Scientist: Which surface of the target, a bacterial SRPBCC family protein, does this 74-residue minibinder cover?

Target: MQFSQEITVNLPRERFIELFDDPDNLKLWQQGLLSFEPVSGTPGEPGAVSRLLYKQGKGTMEMLETITRRELPEAFDGTYDAKGVHNICKNEFHDLAGTATRWVAHNTFEFSGFMKIIGLLFGSMFPKQSLRMMNNFKDFAEKHG

Starting binder: SDEEDDAILKAVNAGEAGYDEMMELKVERFVRFVRRVFGDSVTPEELQALIKEFREHARVLRLFFQRFSRNKDQ

Folding the sequences together gives this model.
């Protein structure tokens, strides 16, 4: 499953990146994120692997983030892994005359085993939720920029 | 359906308590899928095991919805 989405954020790209790349902002606004723990590599650098721990009801569940490309301010790519799911996220940031940023997000979801059936039944929800996230960040960033 | 999907996403964005209840909207579609593909060759016990697998795997998918979700208190 692949989808791409873009929005325009009314901030200069440098300021957009300052807000986007701050790990403290991620912890403040991601639902249920309990911890971000480095596993290997240098956090934020290509090859870095981190464990993200999320609350789910009375329990917890984790996924692994691997940074695959950090070419800021133009690009930031990573992969996200959990049982039966491999997500590839590629982010492009385009400067618009020094006053705004066009953020293009490319997502690929690869499902294996039983998760293929789950992906079929829920796949249309991922583009909707991804665009909502992008617009929520836009609203946050434009208020704090 | 789009209406079911929107209801599930609203539950995700409203917090943890609504997600599991709204997930049951998808269980009926999963059962219908299993019956269409396998017909009468699936026993009631096998169907219950498949529903259990469905629910367990849907929790994994929830991680990716949570990563895209905003904290309600923000």
């Amino acid at each position: 499953m692949q989808f791409s989405q873009e929005i325009t954020v009314n901030l200069p790209r440098e300021r957009f990146i300052e807000l986007f790349d701050d790990p403290d902002n991620l912890k403040l606004w991601q639902q249920g994120l309990l911890s971000f723990e480095p596993v290997s590599g240098t956090p934020g650098e290509p090859g870095a692997v981190s464990r993200l721990l999320y609350k789910q009801g009375k329990g917890t569940m984790e996924m692994l983030e691997t940074i695959t490309r950090r070419e800021l301010p133009e690009a930031f790519d990573g992969t996200y892994d959990a049982k039966g799911v491999h997500n590839i996220c590629k982010n492009e940031f385009h400067d618009l005359a020094g006053t705004a940023t066009r953020w293009v997000a490319h997502n690929t979801f690869e499902f294996s085993g039983f998760m293929k059936i789950i992906g079929l039944l829920f796949g249309s929800m991922f583009p909707k939720q991804s665009l909502r996230m992008m617009n929520n960040f836009k609203d946050f960033a434009e208020k704090h920029g | 359906s789009d209406e079911e999907d929107d209801a599930i996403l609203k539950a995700v964005n409203a917090g943890e308590a609504g997600y599991d209840e709204m997930m049951e909207l998808k269980v009926e579609r999963f059962v219908r899928f299993v019956r269409r593909v396998f017909g009468d060759s699936v026993t009631p016990e096998e169907l219950q095991a498949l529903i259990k697998e469905f629910r367990e795997h849907a929790r994994v998918l929830r991680l990716f919805f949570q990563r895209f979700s905003r904290n309600k208190d923000q």

Colleague: It covers a helical stretch containing the target's Phe114, Ile118, Phe122 and Phe126, plus strand residues such as Tyr54, Met63 and Tyr80. The structures, and every verdict on binding, are computed rather than measured.

Scientist: Imagine changing only the binder's aspartate 2 to glutamate. In helix 1, it forms a salt bridge with the target's Lys128. How would affinity compare?

Colleague: Predicted affinity is roughly unchanged. Glu2 keeps the charge and the bridge. The starting design remains our baseline, which only an improvement replaces.

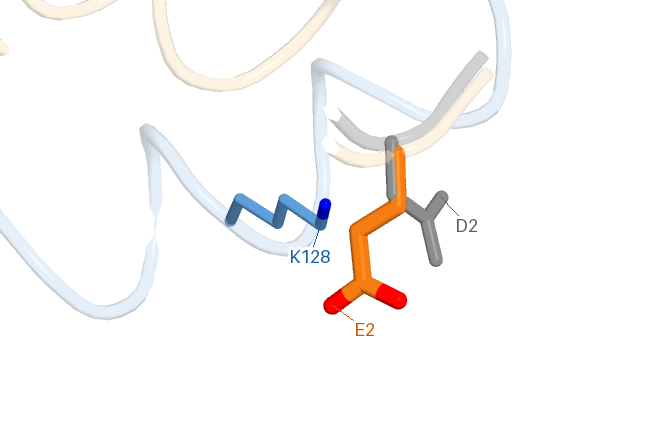
Aspartate 2 to glutamate beside Lys128, with the old side chain gray, the new one orange and target residues blue. In every panel, a dashed line is a polar contact in that particular model; the text follows the consensus of the predictions, so the two can differ.

Scientist: Does arginine 70 to proline, in the binder's tail against the target's Asn136, leave the target held more firmly?

Colleague: No, about as firmly, by prediction. Pro70 still touches Asn136, so arginine's charge seems dispensable.

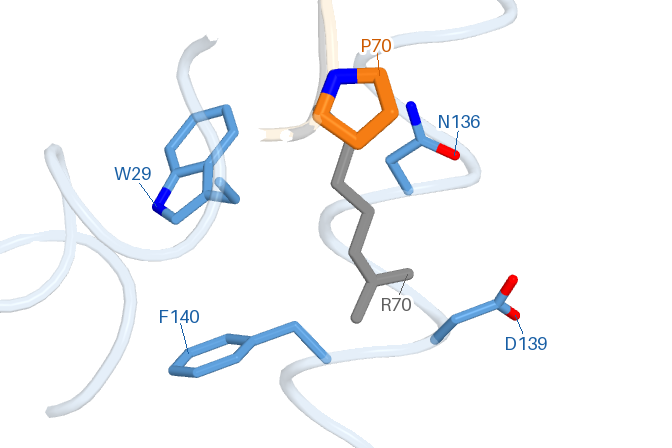
Arginine 70 to proline near the target's Trp29, Asn136 and Phe140.

Scientist: Binder Asp5 hydrogen-bonds to the target's Ser124 and rests against Met125. How does aspartate 5 to valine alter the interaction?

Colleague: The modelled interaction is diminished, and no reliable arrangement emerges. Valine's side chain cannot hydrogen-bond, which may explain the loss.

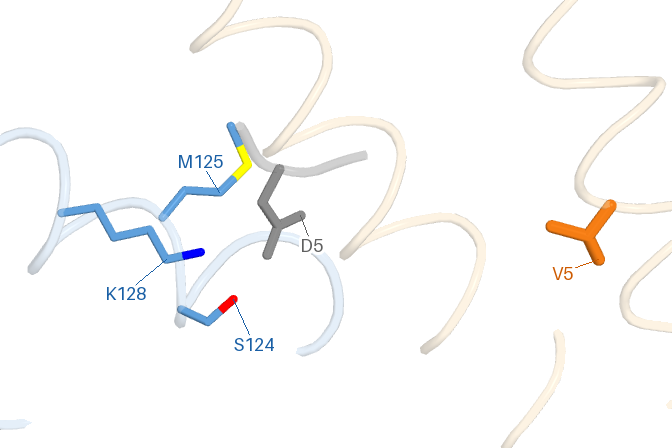
Aspartate 5 to valine, overlaid on the earlier pose, near the target's Ser124 and Met125.

Scientist: This round combines asparagine 13 to serine, arginine 59 to tyrosine and arginine 67 to methionine. The originals hydrogen-bond to the target's Gln129, Gln56 and Asn87, respectively. Does affinity go up or down?

Colleague: Down, in the prediction, with the binder's placement uncertain. Losing Arg67's bond to the target's strand could matter, but no substitution is isolated.

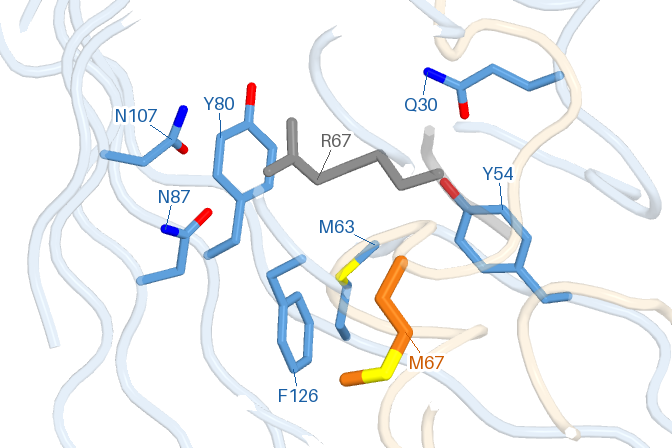
Arginine 67 to methionine, overlaid on the earlier pose, near the target's Met63, Tyr80 and Asn87.

Scientist: Picture glycine 15 to proline, leucine 63 to arginine and serine 69 to aspartate. Gly15 grazes the target's Gln31, Leu63 meets its Tyr54 and Met61, and Ser69 bonds to its Gln31 and Gln129. How does that compare?

Colleague: Expected affinity is lower, and the new contacts are unresolved. A charge in Leu63's hydrophobic setting is one possible cause.

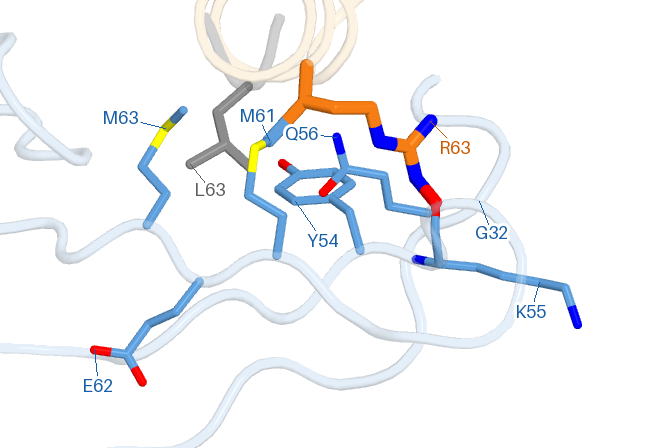
Leucine 63 to arginine near the target's Tyr54, Met61 and Met63.

Scientist: Is binding firmer with valine 12 to alanine, phenylalanine 54 to histidine and phenylalanine 68 to arginine? Val12's backbone bonds to the target's Gln31, Phe54 lies against its Phe114, Ile118 and Phe122, and Phe68 against its Phe109 and Met133.

Colleague: No, it is predicted to be less firm, without a dependable pose. Making both aromatic positions more polar plausibly weakens their packing.

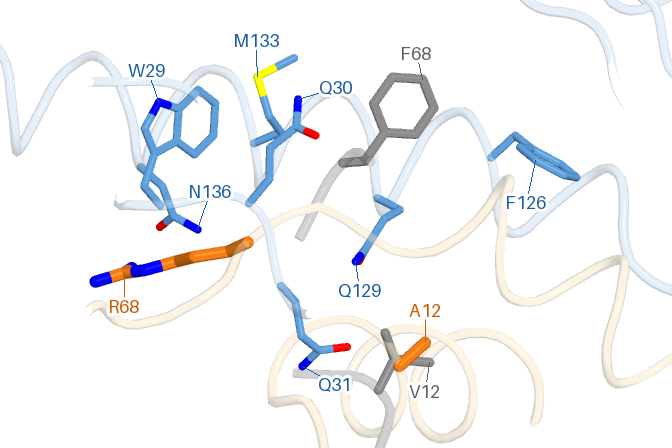
Phenylalanine 68 to arginine and valine 12 to alanine, overlaid on the earlier pose, near the target's Gln31 and Met133.

Scientist: In the binder's helix 3, His57 touches the target's Phe114, Met115 and Ile118. What does histidine 57 to leucine do?

Colleague: It leaves the computed interaction essentially unaltered. Leu57 keeps those partners and adds the target's Lys83, while binder Phe54 loses Phe114, perhaps offsetting the gain.

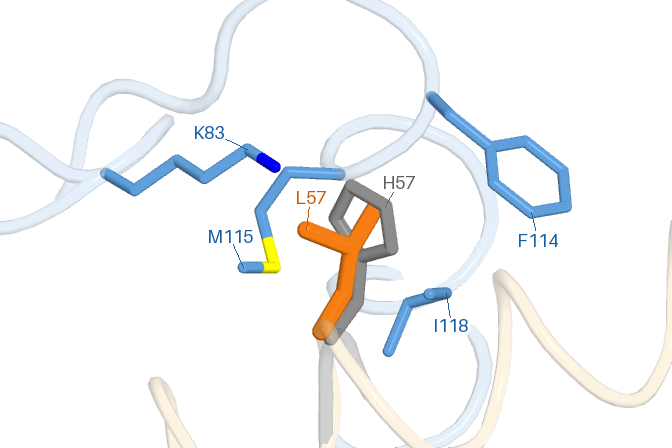
Histidine 57 to leucine near the target's Lys83, Phe114, Met115 and Ile118.

Scientist: Which way does affinity move with asparagine 13 to methionine, glutamate 16 to proline and glutamate 53 to alanine? Asn13 bonds to the target's Gln129, Glu53 touches its Phe114, and Glu16 has no steady partner.

Colleague: Downward, as modelled, and the docking is uncertain. The lost hydrogen bond or a proline disturbing helix 2 could contribute.

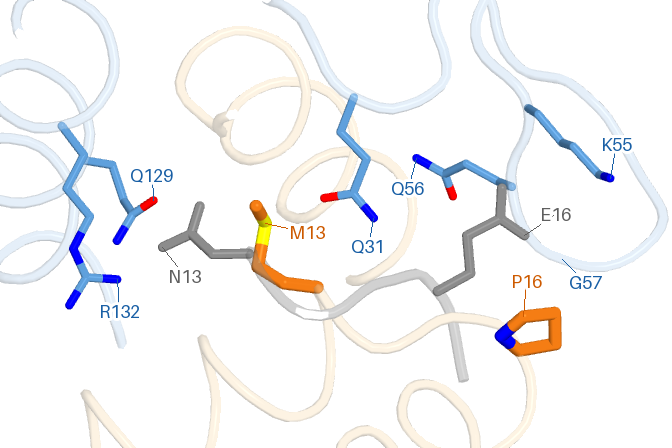
Asparagine 13 to methionine and glutamate 16 to proline near the target's Gly57, Gln129 and Arg132.

Scientist: Suppose we take glutamate 53 to aspartate, glutamine 66 to methionine and phenylalanine 68 to alanine. Glu53 meets the target's Phe114, Gln66 bonds to its Gln31, Lys55 and Gln56, and Phe68 reaches its Phe109. Where does affinity stand?

Colleague: Comparable to the baseline, by prediction. Asp53 keeps its partner, Met66 only brushes Gln31, and Ala68 loses Phe109 but bonds through its backbone to the target's Arg132 and Asn136. Those new bonds may compensate.

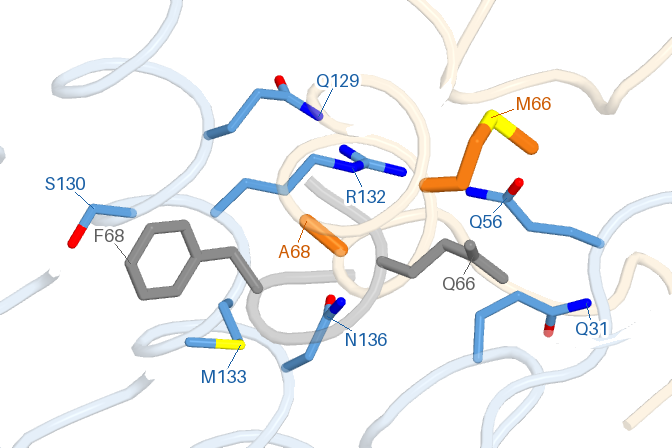
Phenylalanine 68 to alanine and glutamine 66 to methionine near the target's Gln31, Arg132 and Asn136.

Scientist: Do glutamate 16 to arginine, phenylalanine 30 to tyrosine and phenylalanine 64 to arginine tighten the hold? Glu16 lacks a steady contact, Phe30 touches the target's Phe114, Ile117 and Leu121, and Phe64 sits among its Met63, Tyr80, Val85, Phe109 and Phe126.

Colleague: No, the predicted hold loosens, with no trustworthy structure. Burying a charge in Phe64's largely nonpolar pocket is a likely cause, though the other substitutions may contribute.

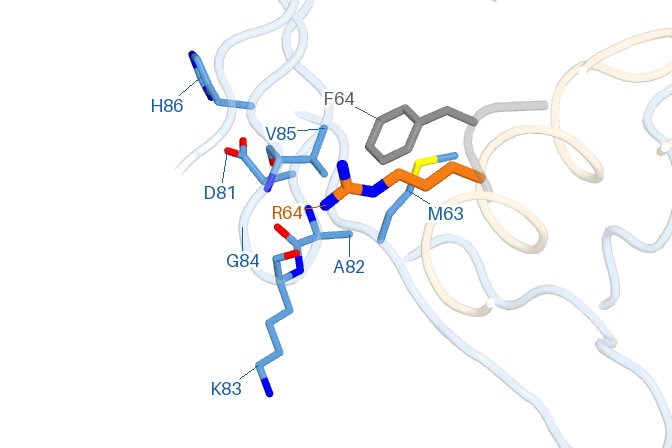
Phenylalanine 64 to arginine, overlaid on the earlier pose, near the target's Met63, Ala82 and Val85.

Scientist: Describe the effect of aspartate 2 to asparagine, leucine 63 to isoleucine and phenylalanine 68 to tyrosine. Their target partners include Lys128, Tyr54 and Phe109, respectively.

Colleague: The modelled interaction is about as strong. Asn2 loses the salt bridge, Ile63 adds the target's Met63, and Tyr68 retains only its Gln129. Staying hydrophobic at 63 may help, but the contacts don't explain why the losses cost so little.

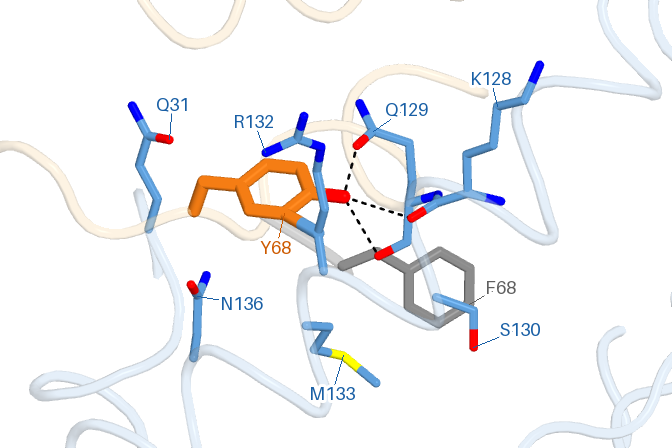
Phenylalanine 68 to tyrosine, with the old binder overlaid on the new pose, near the target's Gln129 and Met133.

Scientist: Up or down for aspartate 5 to asparagine, leucine 61 to arginine and asparagine 71 to lysine? Asp5 bonds to the target's Ser124, Leu61 nestles among its Met115, Ile118, Phe122 and Phe126, and Asn71 meets its Trp29.

Colleague: Computed affinity goes down, and no clear pose remains. Arginine probably suits that hydrophobic patch poorly, although this round cannot separate the effects.

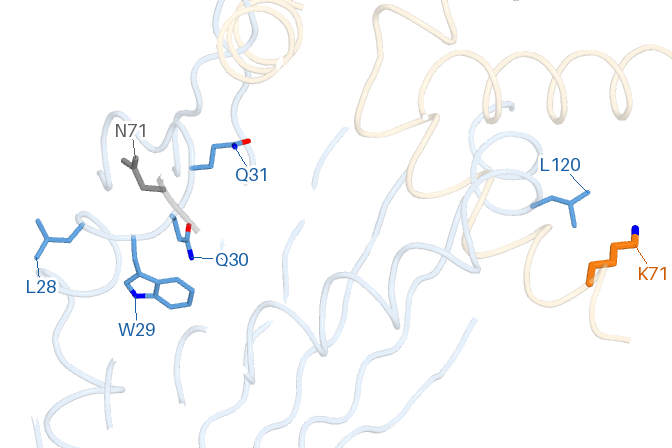
Asparagine 71 to lysine, overlaid on the earlier pose, near the target's Leu28 and Trp29.

Scientist: Imagine just histidine 57 to isoleucine, at the position touching the target's Phe114, Met115 and Ile118. How would affinity compare?

Colleague: Predicted affinity is higher, making this the new baseline. Ile57 adds the target's Ile117, and binder Glu56 now meets its Lys83 and Met115. Since leucine brought no gain, shape may matter more than hydrophobicity alone.

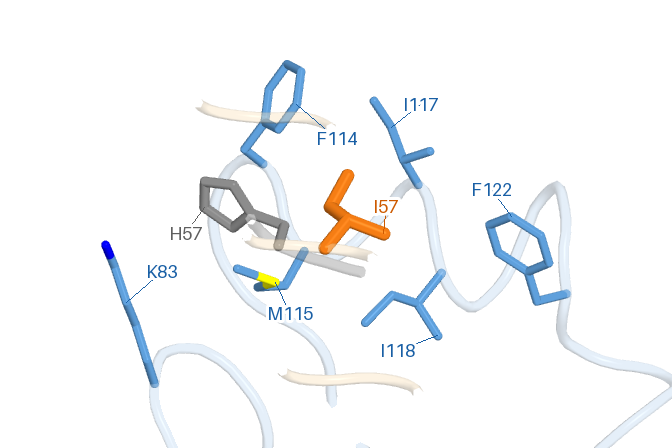
Histidine 57 to isoleucine near the target's Phe114, Met115, Ile117 and Ile118.

Scientist: Binder Phe68 touches the target's Phe109, Gln129, Ser130 and Met133. Does phenylalanine 68 to isoleucine make binding firmer?

Colleague: No, less firm, as modelled. Ile68 gains a backbone bond to the target's Asn136 but loses Phe109 and Ser130, and binder Arg67 loses its bond to Asn87. Alanine and tyrosine were tolerated alongside other substitutions, so the cost of replacing this residue seems to depend on context.

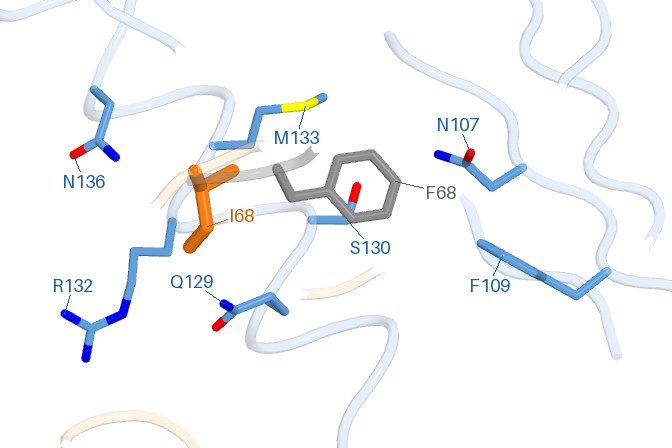
Phenylalanine 68 to isoleucine near the target's Phe109, Gln129 and Met133.

Scientist: In this baseline, binder Phe54 only grazes the target's Phe114. How does phenylalanine 54 to valine alter the interaction?

Colleague: The predicted interaction is greatly diminished, with no reliable placement. That faint contact doesn't explain so large a loss. Perhaps the ring supports the binder's own fold, or valine destabilizes helix 3.

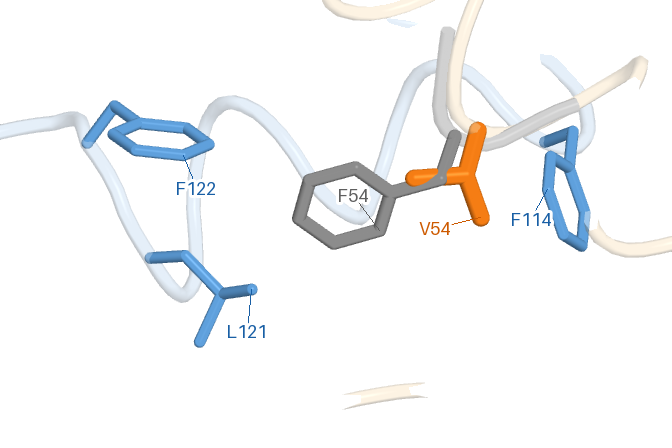
Phenylalanine 54 to valine near the target's Phe114, Leu121 and Phe122.

Scientist: Binder Arg70 now lies against the target's Trp29, their backbones hydrogen-bonded. Which way does arginine 70 to phenylalanine push affinity?

Colleague: Sharply up, by prediction, so Phe70 joins Ile57 in the baseline. It contacts the target's Leu28, Trp29, Phe137 and Phe140, and its backbone bonds to Asn136. The ring probably fills a hydrophobic site that neither arginine nor proline does.

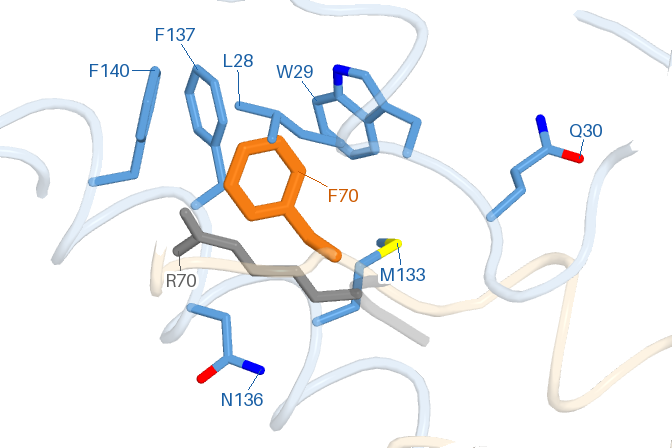
Arginine 70 to phenylalanine near the target's Leu28, Trp29, Phe137 and Phe140.

Scientist: Suppose we return isoleucine 57 to histidine, where it touches the target's Phe114, Met115, Ile117 and Ile118. How does that compare?

Colleague: Expected affinity is comparable, so the baseline keeps Ile57. His57 loses Ile117, but binder Phe30 and Phe54 settle against Phe114. Isoleucine's advantage apparently depends on the rest of the design.

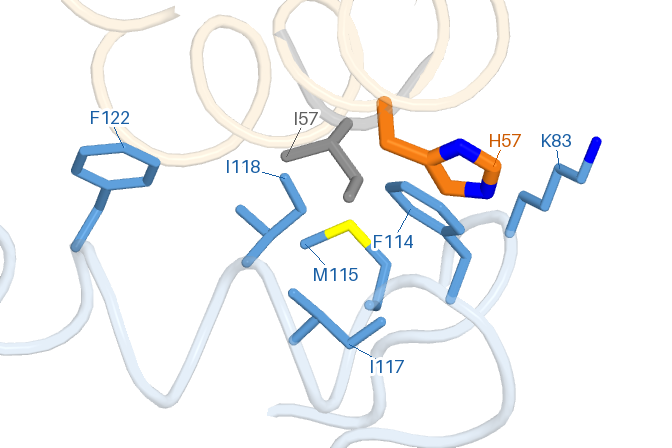
Isoleucine 57 to histidine near the target's Phe114, Ile117 and Ile118.

Scientist: Is the target held more firmly when isoleucine 57 to histidine comes with glutamate 53 to isoleucine and phenylalanine 65 to leucine? Ile57 and Glu53 both touch the target's Phe114, and Phe65 its Met125, Phe126 and Gln129.

Colleague: Yes, more firmly in the prediction, and all three are kept. Ile53 and Leu65 retain their predecessors' partners, while His57 again loses Ile117. The histidine alone was neutral, which points to the other two or the combination. Isoleucine may suit Phe114's ring better than a charged glutamate does.

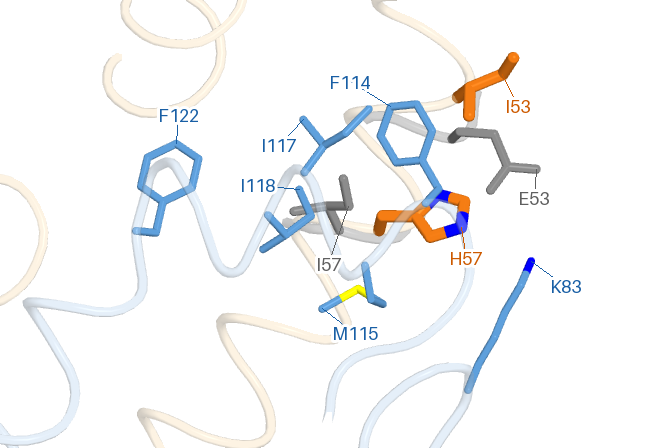
Isoleucine 57 to histidine and glutamate 53 to isoleucine near the target's Phe114, Met115 and Ile118.

Scientist: Which design ranks best overall?

Colleague: That one, with predicted binding far better than the start and a confidently modelled interface. Its net substitutions are glutamate 53 to isoleucine, phenylalanine 65 to leucine and arginine 70 to phenylalanine.

Final binder: SDEEDDAILKAVNAGEAGYDEMMELKVERFVRFVRRVFGDSVTPEELQALIKIFREHARVLRLFLQRFSFNKDQ

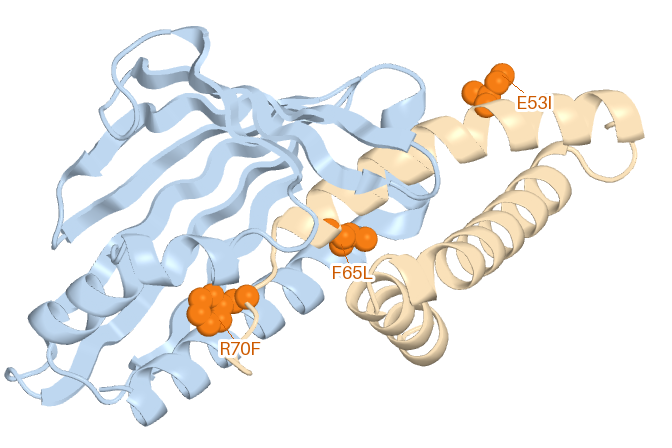
The final complex, with the target pale blue, the binder pale orange and side chains that differ from the start as orange spheres.

Scientist: So what does this target want from a binder?

Colleague: The predictions favor a hydrophobic face on helix 3 and an aromatic anchor in the tail. Single substitutions argue most strongly for phenylalanine at binder positions 54 and 70, the latter against the target's Trp29, Phe137 and Phe140. Combined substitutions suggest keeping Phe64 in its pocket and using aliphatic residues at 53, 61, 63 and 65. Position 57 accepts histidine, leucine or isoleucine, while phenylalanine is the safest choice at 68.

Around that core, they favor Asp5 bonding to the target's Ser124 and, less certainly, Asn13 and Arg67 bonding to its Gln129 and Asn87. They disfavor valine at binder positions 5 or 54 and isoleucine at 68. Arginine at 61, 63, 64 or 68 also looks worth avoiding, though each appears only alongside other substitutions.